# Fitting a nanobody to the helices of a tail tube protein

The site posed a problem of mixed chemistry. Its helices displayed aromatic and aliphatic side chains, which are favorable to bury, beside polar and charged groups, which need new partners once water is displaced. The target was the tail tube GTA-gp10-like protein from Hyphomicrobiales, possibly just one domain of it. All structures and binding outcomes here came from a prediction model, and none was measured experimentally.

Target sequence: MSTLSVNGARGEVALRVGGVDLVIAAEIGRLAAVSTALECKSFIDLYQRLLGAEVAATMAAIQHLTVKGDAGQAVQELRLTDFTACKNAFTAALMHHVGEDAGKDAAVKEGETATKKSPSPSETG

Starting nanobody: EVQLVESGGGLVQAGGSLRLSCVASGIPISKLFVAWYRQPPGNERDWVATIAGKMKEYADSVKGRFTVSRDNAKNTLYLQMNSLEPEDTATYYCWDLFRNIWGQGTLVTVSS

Backbone model:
Amino acid sequence: MSTLSVNGARGEVALRVGGVDLVIAAEIGRLAAVSTALECKSFIDLYQRLLGAEVAATMAAIQHLTVKGDAGQAVQELRLTDFTACKNAFTAALMHHVGEDAGKDAAVKEGETATKKSPSPSETG
Amino acid sequence: EVQLVESGGGLVQAGGSLRLSCVASGIPISKLFVAWYRQPPGNERDWVATIAGKMKEYADSVKGRFTVSRDNAKNTLYLQMNSLEPEDTATYYCWDLFRNIWGQGTLVTVSS
Repeated sequence: MSTLSVNGARGEVALRVGGVDLVIAAEIGRLAAVSTALECKSFIDLYQRLLGAEVAATMAAIQHLTVKGDAGQAVQELRLTDFTACKNAFTAALMHHVGEDAGKDAAVKEGETATKKSPSPSETG
Repeated sequence: EVQLVESGGGLVQAGGSLRLSCVASGIPISKLFVAWYRQPPGNERDWVATIAGKMKEYADSVKGRFTVSRDNAKNTLYLQMNSLEPEDTATYYCWDLFRNIWGQGTLVTVSS
């Protein structure tokens, strides 16, 4: 049972590790910190390791993706039985990031419905 | 259910170009983490390119020659392959990381 507030619209995800309640988010700067800690070669490498439940990747993600809660304590209490919950939370956080970025990219493609005097939209080809 | 189907492979001469398609069904392609992989004959699958949201990444071996893109209205991912070389010969697959779903593949053969 978590008492931490979770802003799902901003991509926050609840995660309980051992007895510790966390809120995580896959913000680009936090993902970059995980990538650096794991010495990933690409974003595909990072994402596969996070979703593959690797111990080092899981610990790094808890440390760097946590926006609320005691990440250090959570890493100390991490147990084998927590890895499925971690994987599911990382997946949910990453899925929000992908969907939000796709929507943001729409503004560049000439969104002609939005001729609020911005450049338009519309046709791609 | 979610399915991915590749097409557009074939025989092409070195230096040529080819455009592969990956059509998704069961879910909007904008909600997928989609990557292209290729499997050269007798070898393991190698990562080629990724598109996730607006993020695009390429393997070093294809940078500057291949471009990934998507058309959300057609629910289709594209891989434009230019300046093809015999080492690009492989079966090309699209893959959804979140669901671990692969397409059936499309064969590209680059002759010298």

Residues are numbered sequentially along each chain, not by an antibody scheme. Mutations were always in the nanobody, and each step modified the incumbent, the best design so far.

Initially, the nanobody's Phe33 lay against the target's Ile44 and Tyr47, while its Phe98 met the target's Leu51, Leu94, Met95 and Val98. Framework Tyr37 hydrogen-bonded to the target's Gln48.

## Step 1: Ser30 to Arg, Met55 to Gln, Leu97 to Met

The modelled interaction got stronger, and this variant became the incumbent. In CDR1, Arg30 only grazed the target around Gly99, much as serine had. In CDR2, Gln55 kept methionine's contact with the target's Phe43 and added Ile44. In CDR3, Met97 merely brushed the target's Gln48 and Leu51, where leucine had packed against both and Tyr47.

The nanobody also shifted: Phe33 gained the target's Gln48 and Leu51, and Thr50 gained Ile44, while Tyr37 lost its hydrogen bond and Trp47 and Glu57 lost some packing. No single mutation could be credited.

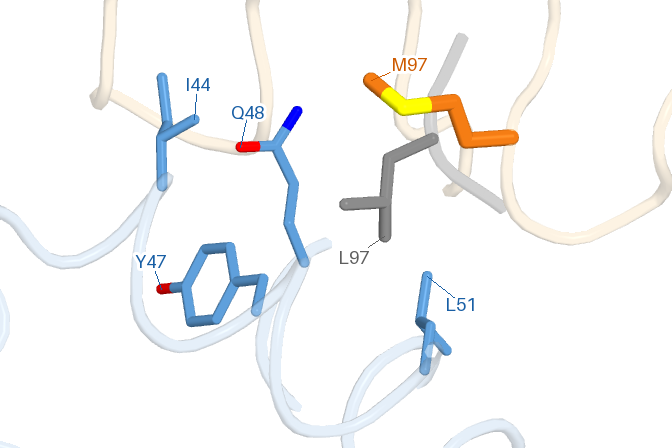
Leu97 to Met beside the target's Tyr47, Gln48 and Leu51, with the old side chain gray, the new one orange and target residues blue. Here and below, any dashes link polar atoms that lie close in one sampled model; the text follows the consensus of the predictions, so the two can differ.

## Step 2: Leu32 to Ser, Lys56 to His

This pair was predicted to be helpful and was carried forward. Position 32 in CDR1 still only skimmed the target's Val98, and position 56 in CDR2 lost its faint touch on Ile44. The benefit may have been indirect, since the pose moved and Arg30 settled against the target's Gly99.

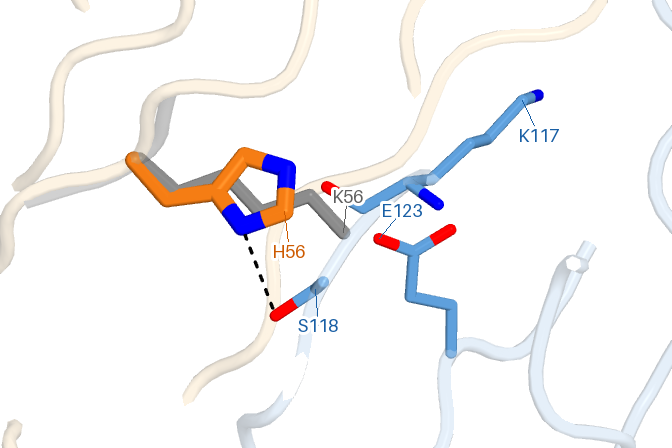
Lys56 to His near the target's Lys117, Ser118 and Glu123, with the old binder laid onto the new pose.

## Step 3: Arg30 to Ser, Lys54 to Leu

The result was a far poorer predicted binder, with no reliable pose. Arg30 had hydrogen-bonded to the backbone of the target's Gly99, probably beyond serine's reach. Lys54 in CDR2 had rested on the target's Asp101 and bonded to it through its own backbone. Leucine retained that backbone but removed a positive charge beside an acid, so either mutation could have mattered.

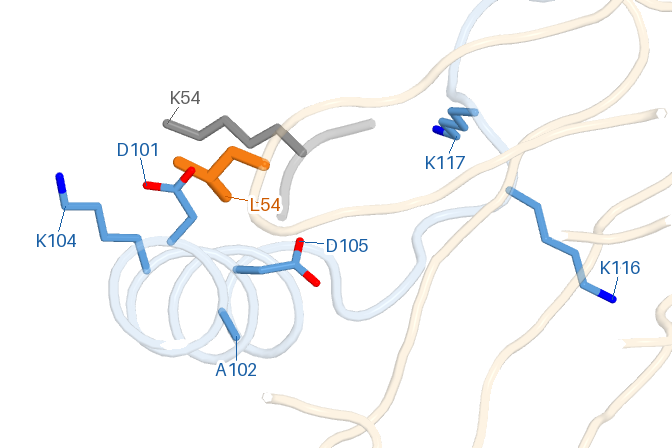
Lys54 to Leu near the target's Asp101, Ala102 and Lys104.

## Step 4: Phe33 to Ile, Phe98 to Val

These mutations were predicted to be very harmful, leaving the placement uncertain. Phe33 had spanned the target's Ile44, Tyr47, Gln48 and Leu51, and Phe98 in CDR3 had covered Leu51, Thr91, Leu94, Met95 and Val98. Smaller, branched side chains probably could not cover as much as the flat rings had.

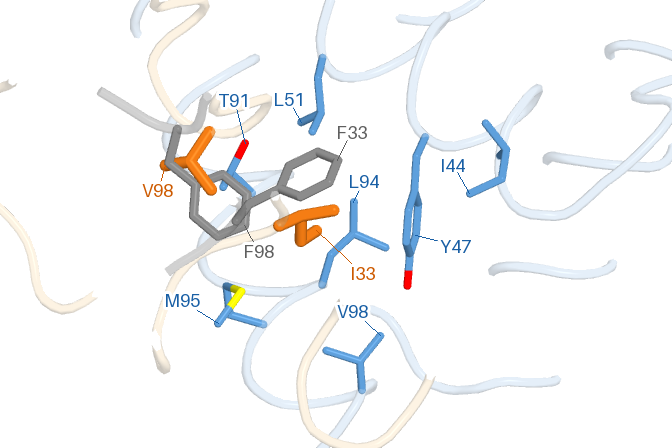
Phe33 to Ile and Phe98 to Val, with the target's Ile44, Tyr47, Leu51 and Met95.

## Step 5: Ser32 to Val, Arg99 to Val

The modelled interaction became much weaker, and no dependable complex emerged. Arg99 in CDR3 had leaned on the target's Met95, which a short valine might not reach. Ser32 had hardly touched the target, so its contacts explained little.

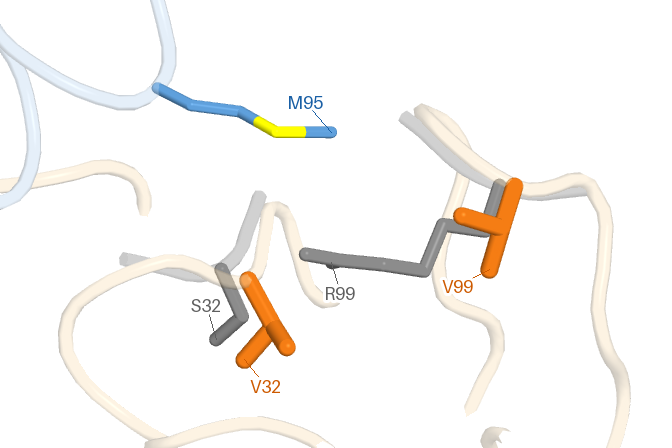
Arg99 to Val and Ser32 to Val laid onto the earlier pose, with the target's Met95.

## Step 6: Thr50 to Pro, Phe98 to Tyr

This variant was a much poorer predicted binder and could not be placed confidently. Thr50 in CDR2 had contacted the target's Ile44, and proline may have distorted the backbone there. Tyrosine kept the ring at 98 but added a hydroxyl, potentially costly among the target's Leu51, Leu94 and Met95.

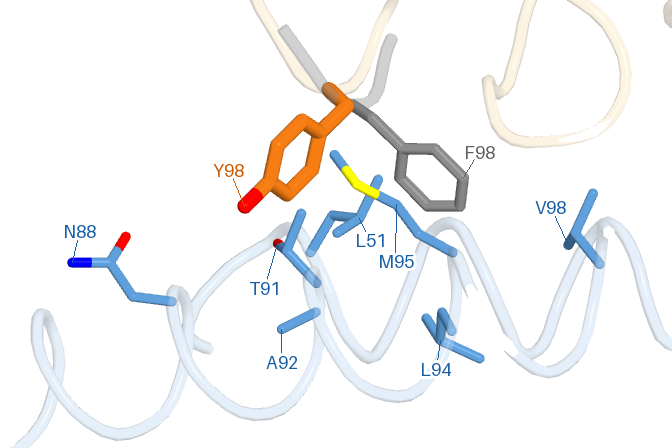
Phe98 to Tyr laid onto the earlier pose, among the target's Leu51, Thr91, Leu94 and Met95.

## Step 7: Gly53 to Ser, His56 to Lys, Phe98 to Tyr

The combination was predicted to be severely harmful, again without a trustworthy pose. Gly53 in CDR2 had lain just beside the target's Val98, Asp101 and Ala102, perhaps leaving little room for a side chain. His56 had made no lasting contact. Tyr98 had now accompanied two large setbacks, which cast suspicion on its hydroxyl without isolating it.

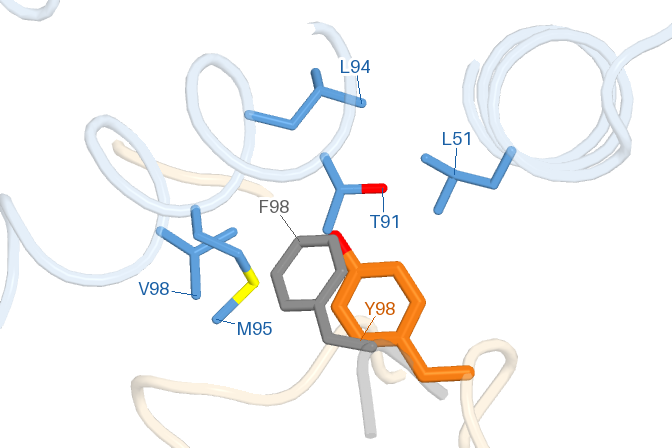
Phe98 to Tyr beside the target's Leu51, Leu94, Met95 and Val98.

## Step 8: Lys54 to Glu, Arg99 to Trp

The modelled interaction got weaker. Although the pose shifted, Glu54 kept the packing and backbone hydrogen bond to the target's Asp101, and Trp99 still met Met95. Lost contacts therefore did not explain the decline. Charge might have, since two positive groups were removed and one acid now sat against another.

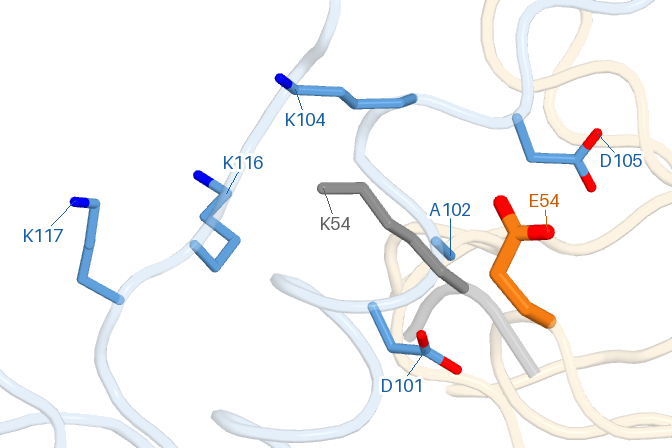
Lys54 to Glu near the target's Asp101, Lys104 and Asp105.

## Step 9: Ser32 to Val, Lys54 to Asp

A far poorer predicted binder resulted, with no well-defined pose. Aspartate, like glutamate, may have been repelled by the target's Asp101. Val32 also recurred from step 5. Bulk alone was an unlikely problem there, because leucine had been accommodated earlier, but branching close to the backbone might have disturbed the loop.

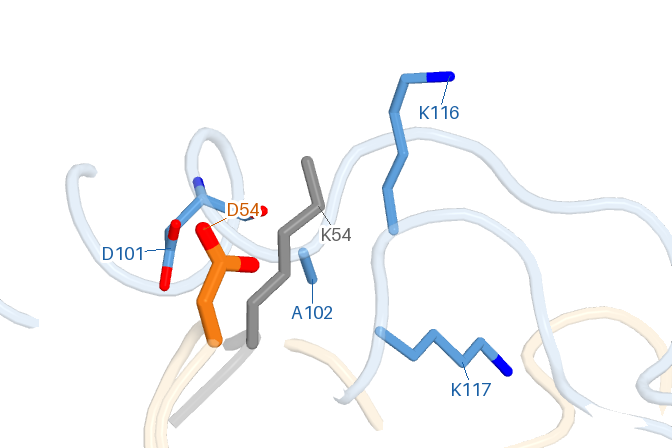
Lys54 to Asp laid onto the earlier pose, near the target's Asp101 and Ala102.

## Step 10: Lys31 to Tyr, Ala52 to Tyr

The two tyrosines were predicted to do great harm, and the model found no convincing arrangement. Lys31 in CDR1 had only brushed the target's Met95, Val98 and Gly99. Ala52 in CDR2 already fitted against the target's Tyr47 and Val98, making crowding there a plausible cause.

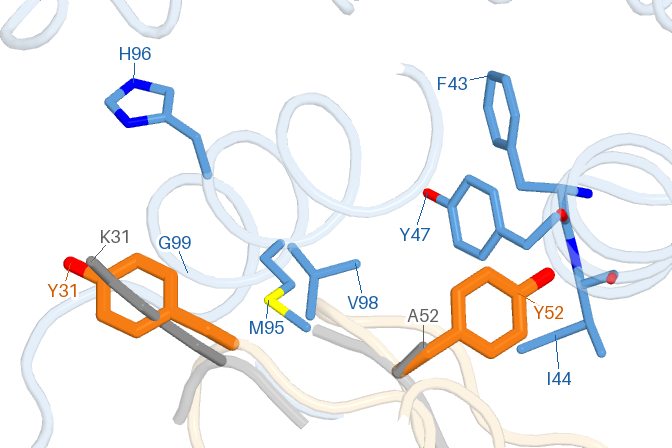
Ala52 to Tyr and Lys31 to Tyr laid onto the earlier pose, with the target's Tyr47, Met95 and Val98.

## Step 11: Lys54 to Ser, Phe98 to Ile

The modelled interaction weakened sharply, and the pose became unreliable. Serine removed the long, charged side chain beside the target's Asp101. Isoleucine kept position 98 nonpolar but lacked the ring that had stretched between the target's Leu51 and Met95, hinting that shape mattered as well as hydrophobicity.

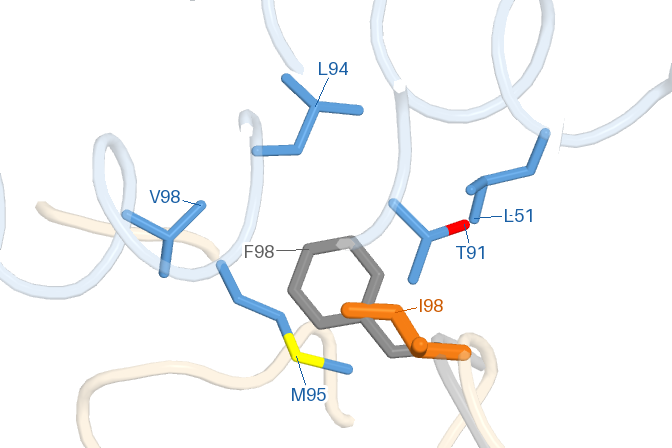
Lys54 to Ser is not drawn in this view of Phe98 to Ile, laid onto the earlier pose beside the target's Leu51, Leu94 and Met95.

## Step 12: Ile29 to Val, Asn100 to Asp

This variant was a better predicted binder and replaced the incumbent from step 2. Neither position 29 in CDR1 nor position 100 in CDR3 touched the target consistently, before or after. The pose shifted, but the contacts did not explain the gain.

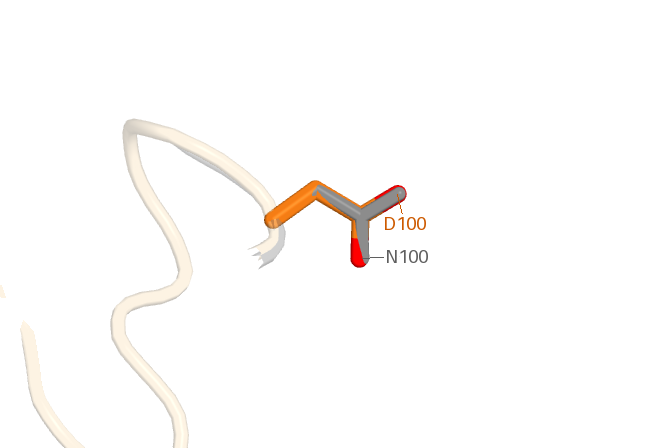
Asn100 to Asp, with the old binder laid onto the new pose and no target residue close enough to draw.

## Step 13: Pro28 to Trp, Arg99 to Ser

These mutations were predicted to be harmful. Neither residue at position 28 in CDR1 made steady target contact, and Ser99 lost arginine's packing on the target's Met95 as the pose moved. That loss was a possible cause, though removing proline could also have loosened CDR1.

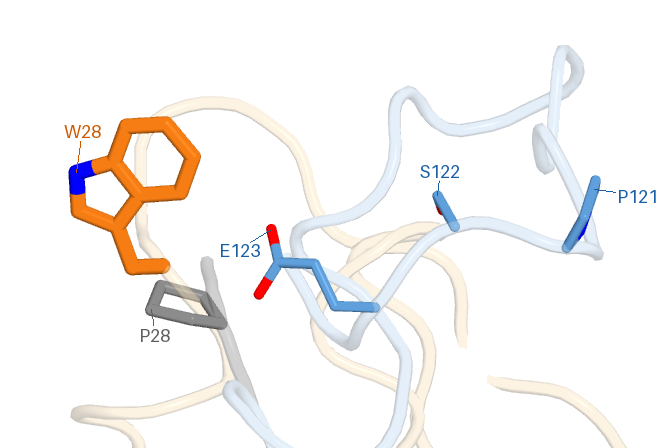
Pro28 to Trp near the target's Pro121, Ser122 and Glu123.

## Step 14: Ile27 to Val, Pro28 to Phe, Phe33 to Leu

The modelled interaction got far weaker. Positions 27 and 28 in CDR1 still lacked stable target contacts. In the shifted pose, Leu33 retained the target's Tyr47 but gave up Ile44, Gln48 and Leu51, suggesting that the ring had been needed to span that helix.

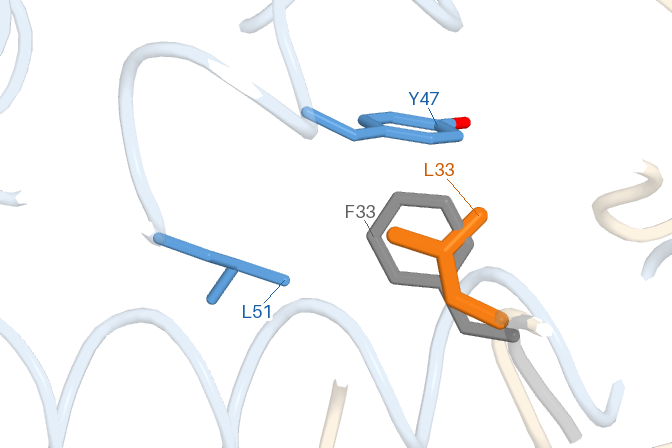
Phe33 to Leu beside the target's Tyr47 and Leu51, with the old binder laid onto the new pose.

## Step 15: Met97 to Leu, Arg99 to Thr

The pair made a much poorer predicted binder. Leu97 kept methionine's contact with the target's Gln48 and added Leu51, but the pose moved and Phe33 lost Leu51. Thr99 also let go of the target's Met95. A contact gained locally may thus have come at a neighbor's expense.

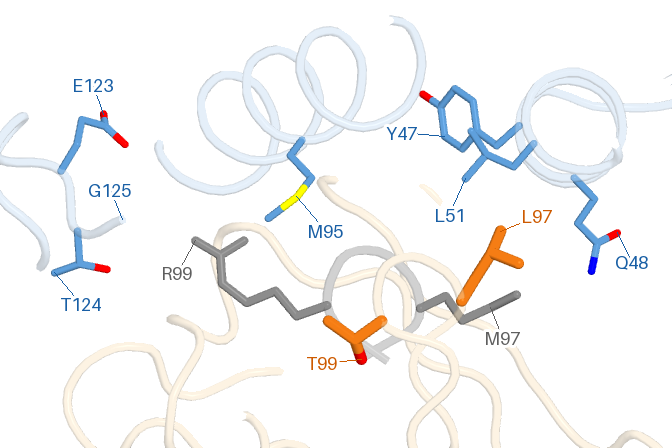
Met97 to Leu and Arg99 to Thr, with the target's Gln48, Leu51 and Met95.

## Step 16: Arg30 to Tyr, Phe33 to Ile, Arg99 to Trp

The modelled interaction was weaker. Tyr30 still lay on the target's Gly99 and Ala102 but lacked arginine's hydrogen bond. Ile33 touched the target's Tyr47 and Val98, abandoning Ile44, Gln48 and Leu51, and Trp99 lost Met95. As the nanobody shifted, Met97 gained the target's Leu51, while Ala52 and Phe98 lost Val98. The new packing apparently did not compensate.

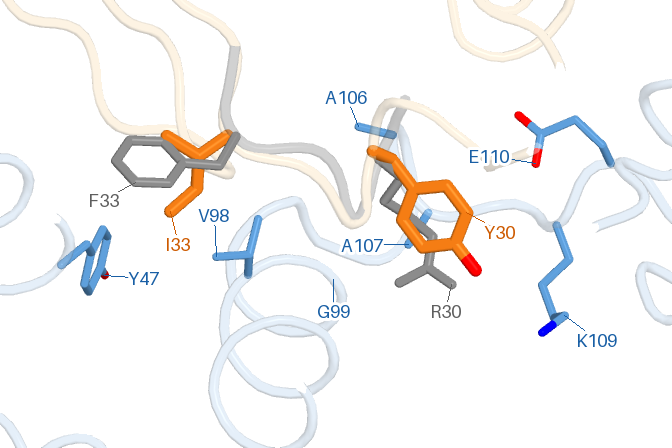
Arg30 to Tyr and Phe33 to Ile, with the target's Tyr47, Val98 and Gly99.

## The resulting design

The best design came from step 12 and carried Val29, Arg30, Ser32, Gln55, His56, Met97 and Asp100. It was a far better predicted binder than the start, with a confidently modelled interface.

Final sequence: EVQLVESGGGLVQAGGSLRLSCVASGIPVRKSFVAWYRQPPGNERDWVATIAGKQHEYADSVKGRFTVSRDNAKNTLYLQMNSLEPEDTATYYCWDMFRDIWGQGTLVTVSS

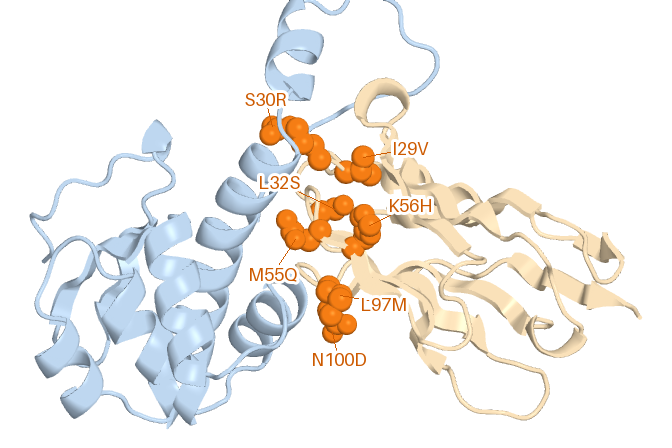
The whole final complex, with the target pale blue, the binder pale orange and side chains that differ from the start as orange spheres.

## What this target wants

The predictions favored phenylalanine at nanobody positions 33 and 98, the first across the target's Ile44, Tyr47, Gln48 and Leu51, the second over Leu51, Thr91, Leu94, Met95 and Val98. Around them, they favored small Ala52 against the target's Tyr47 and Val98, Thr50 and Gln55 against Ile44, and flexible Met97 against Gln48.

At the edges, they favored long, positive side chains: Arg30 bonding to the target's Gly99 backbone, Lys54 on Asp101 despite the nearby Lys104, and Arg99 on Met95. The nanobody's Glu57 and Asn72 added hydrogen bonds to the target's Ser42 and Asp105, respectively, though neither was varied.

Since mutations always came in groups, each preference remained an inference. The predictions argued against aliphatic replacements for either phenylalanine, a hydroxyl on the ring at 98, bulk at 52, valine at 32, acids at 54 and short side chains at 99.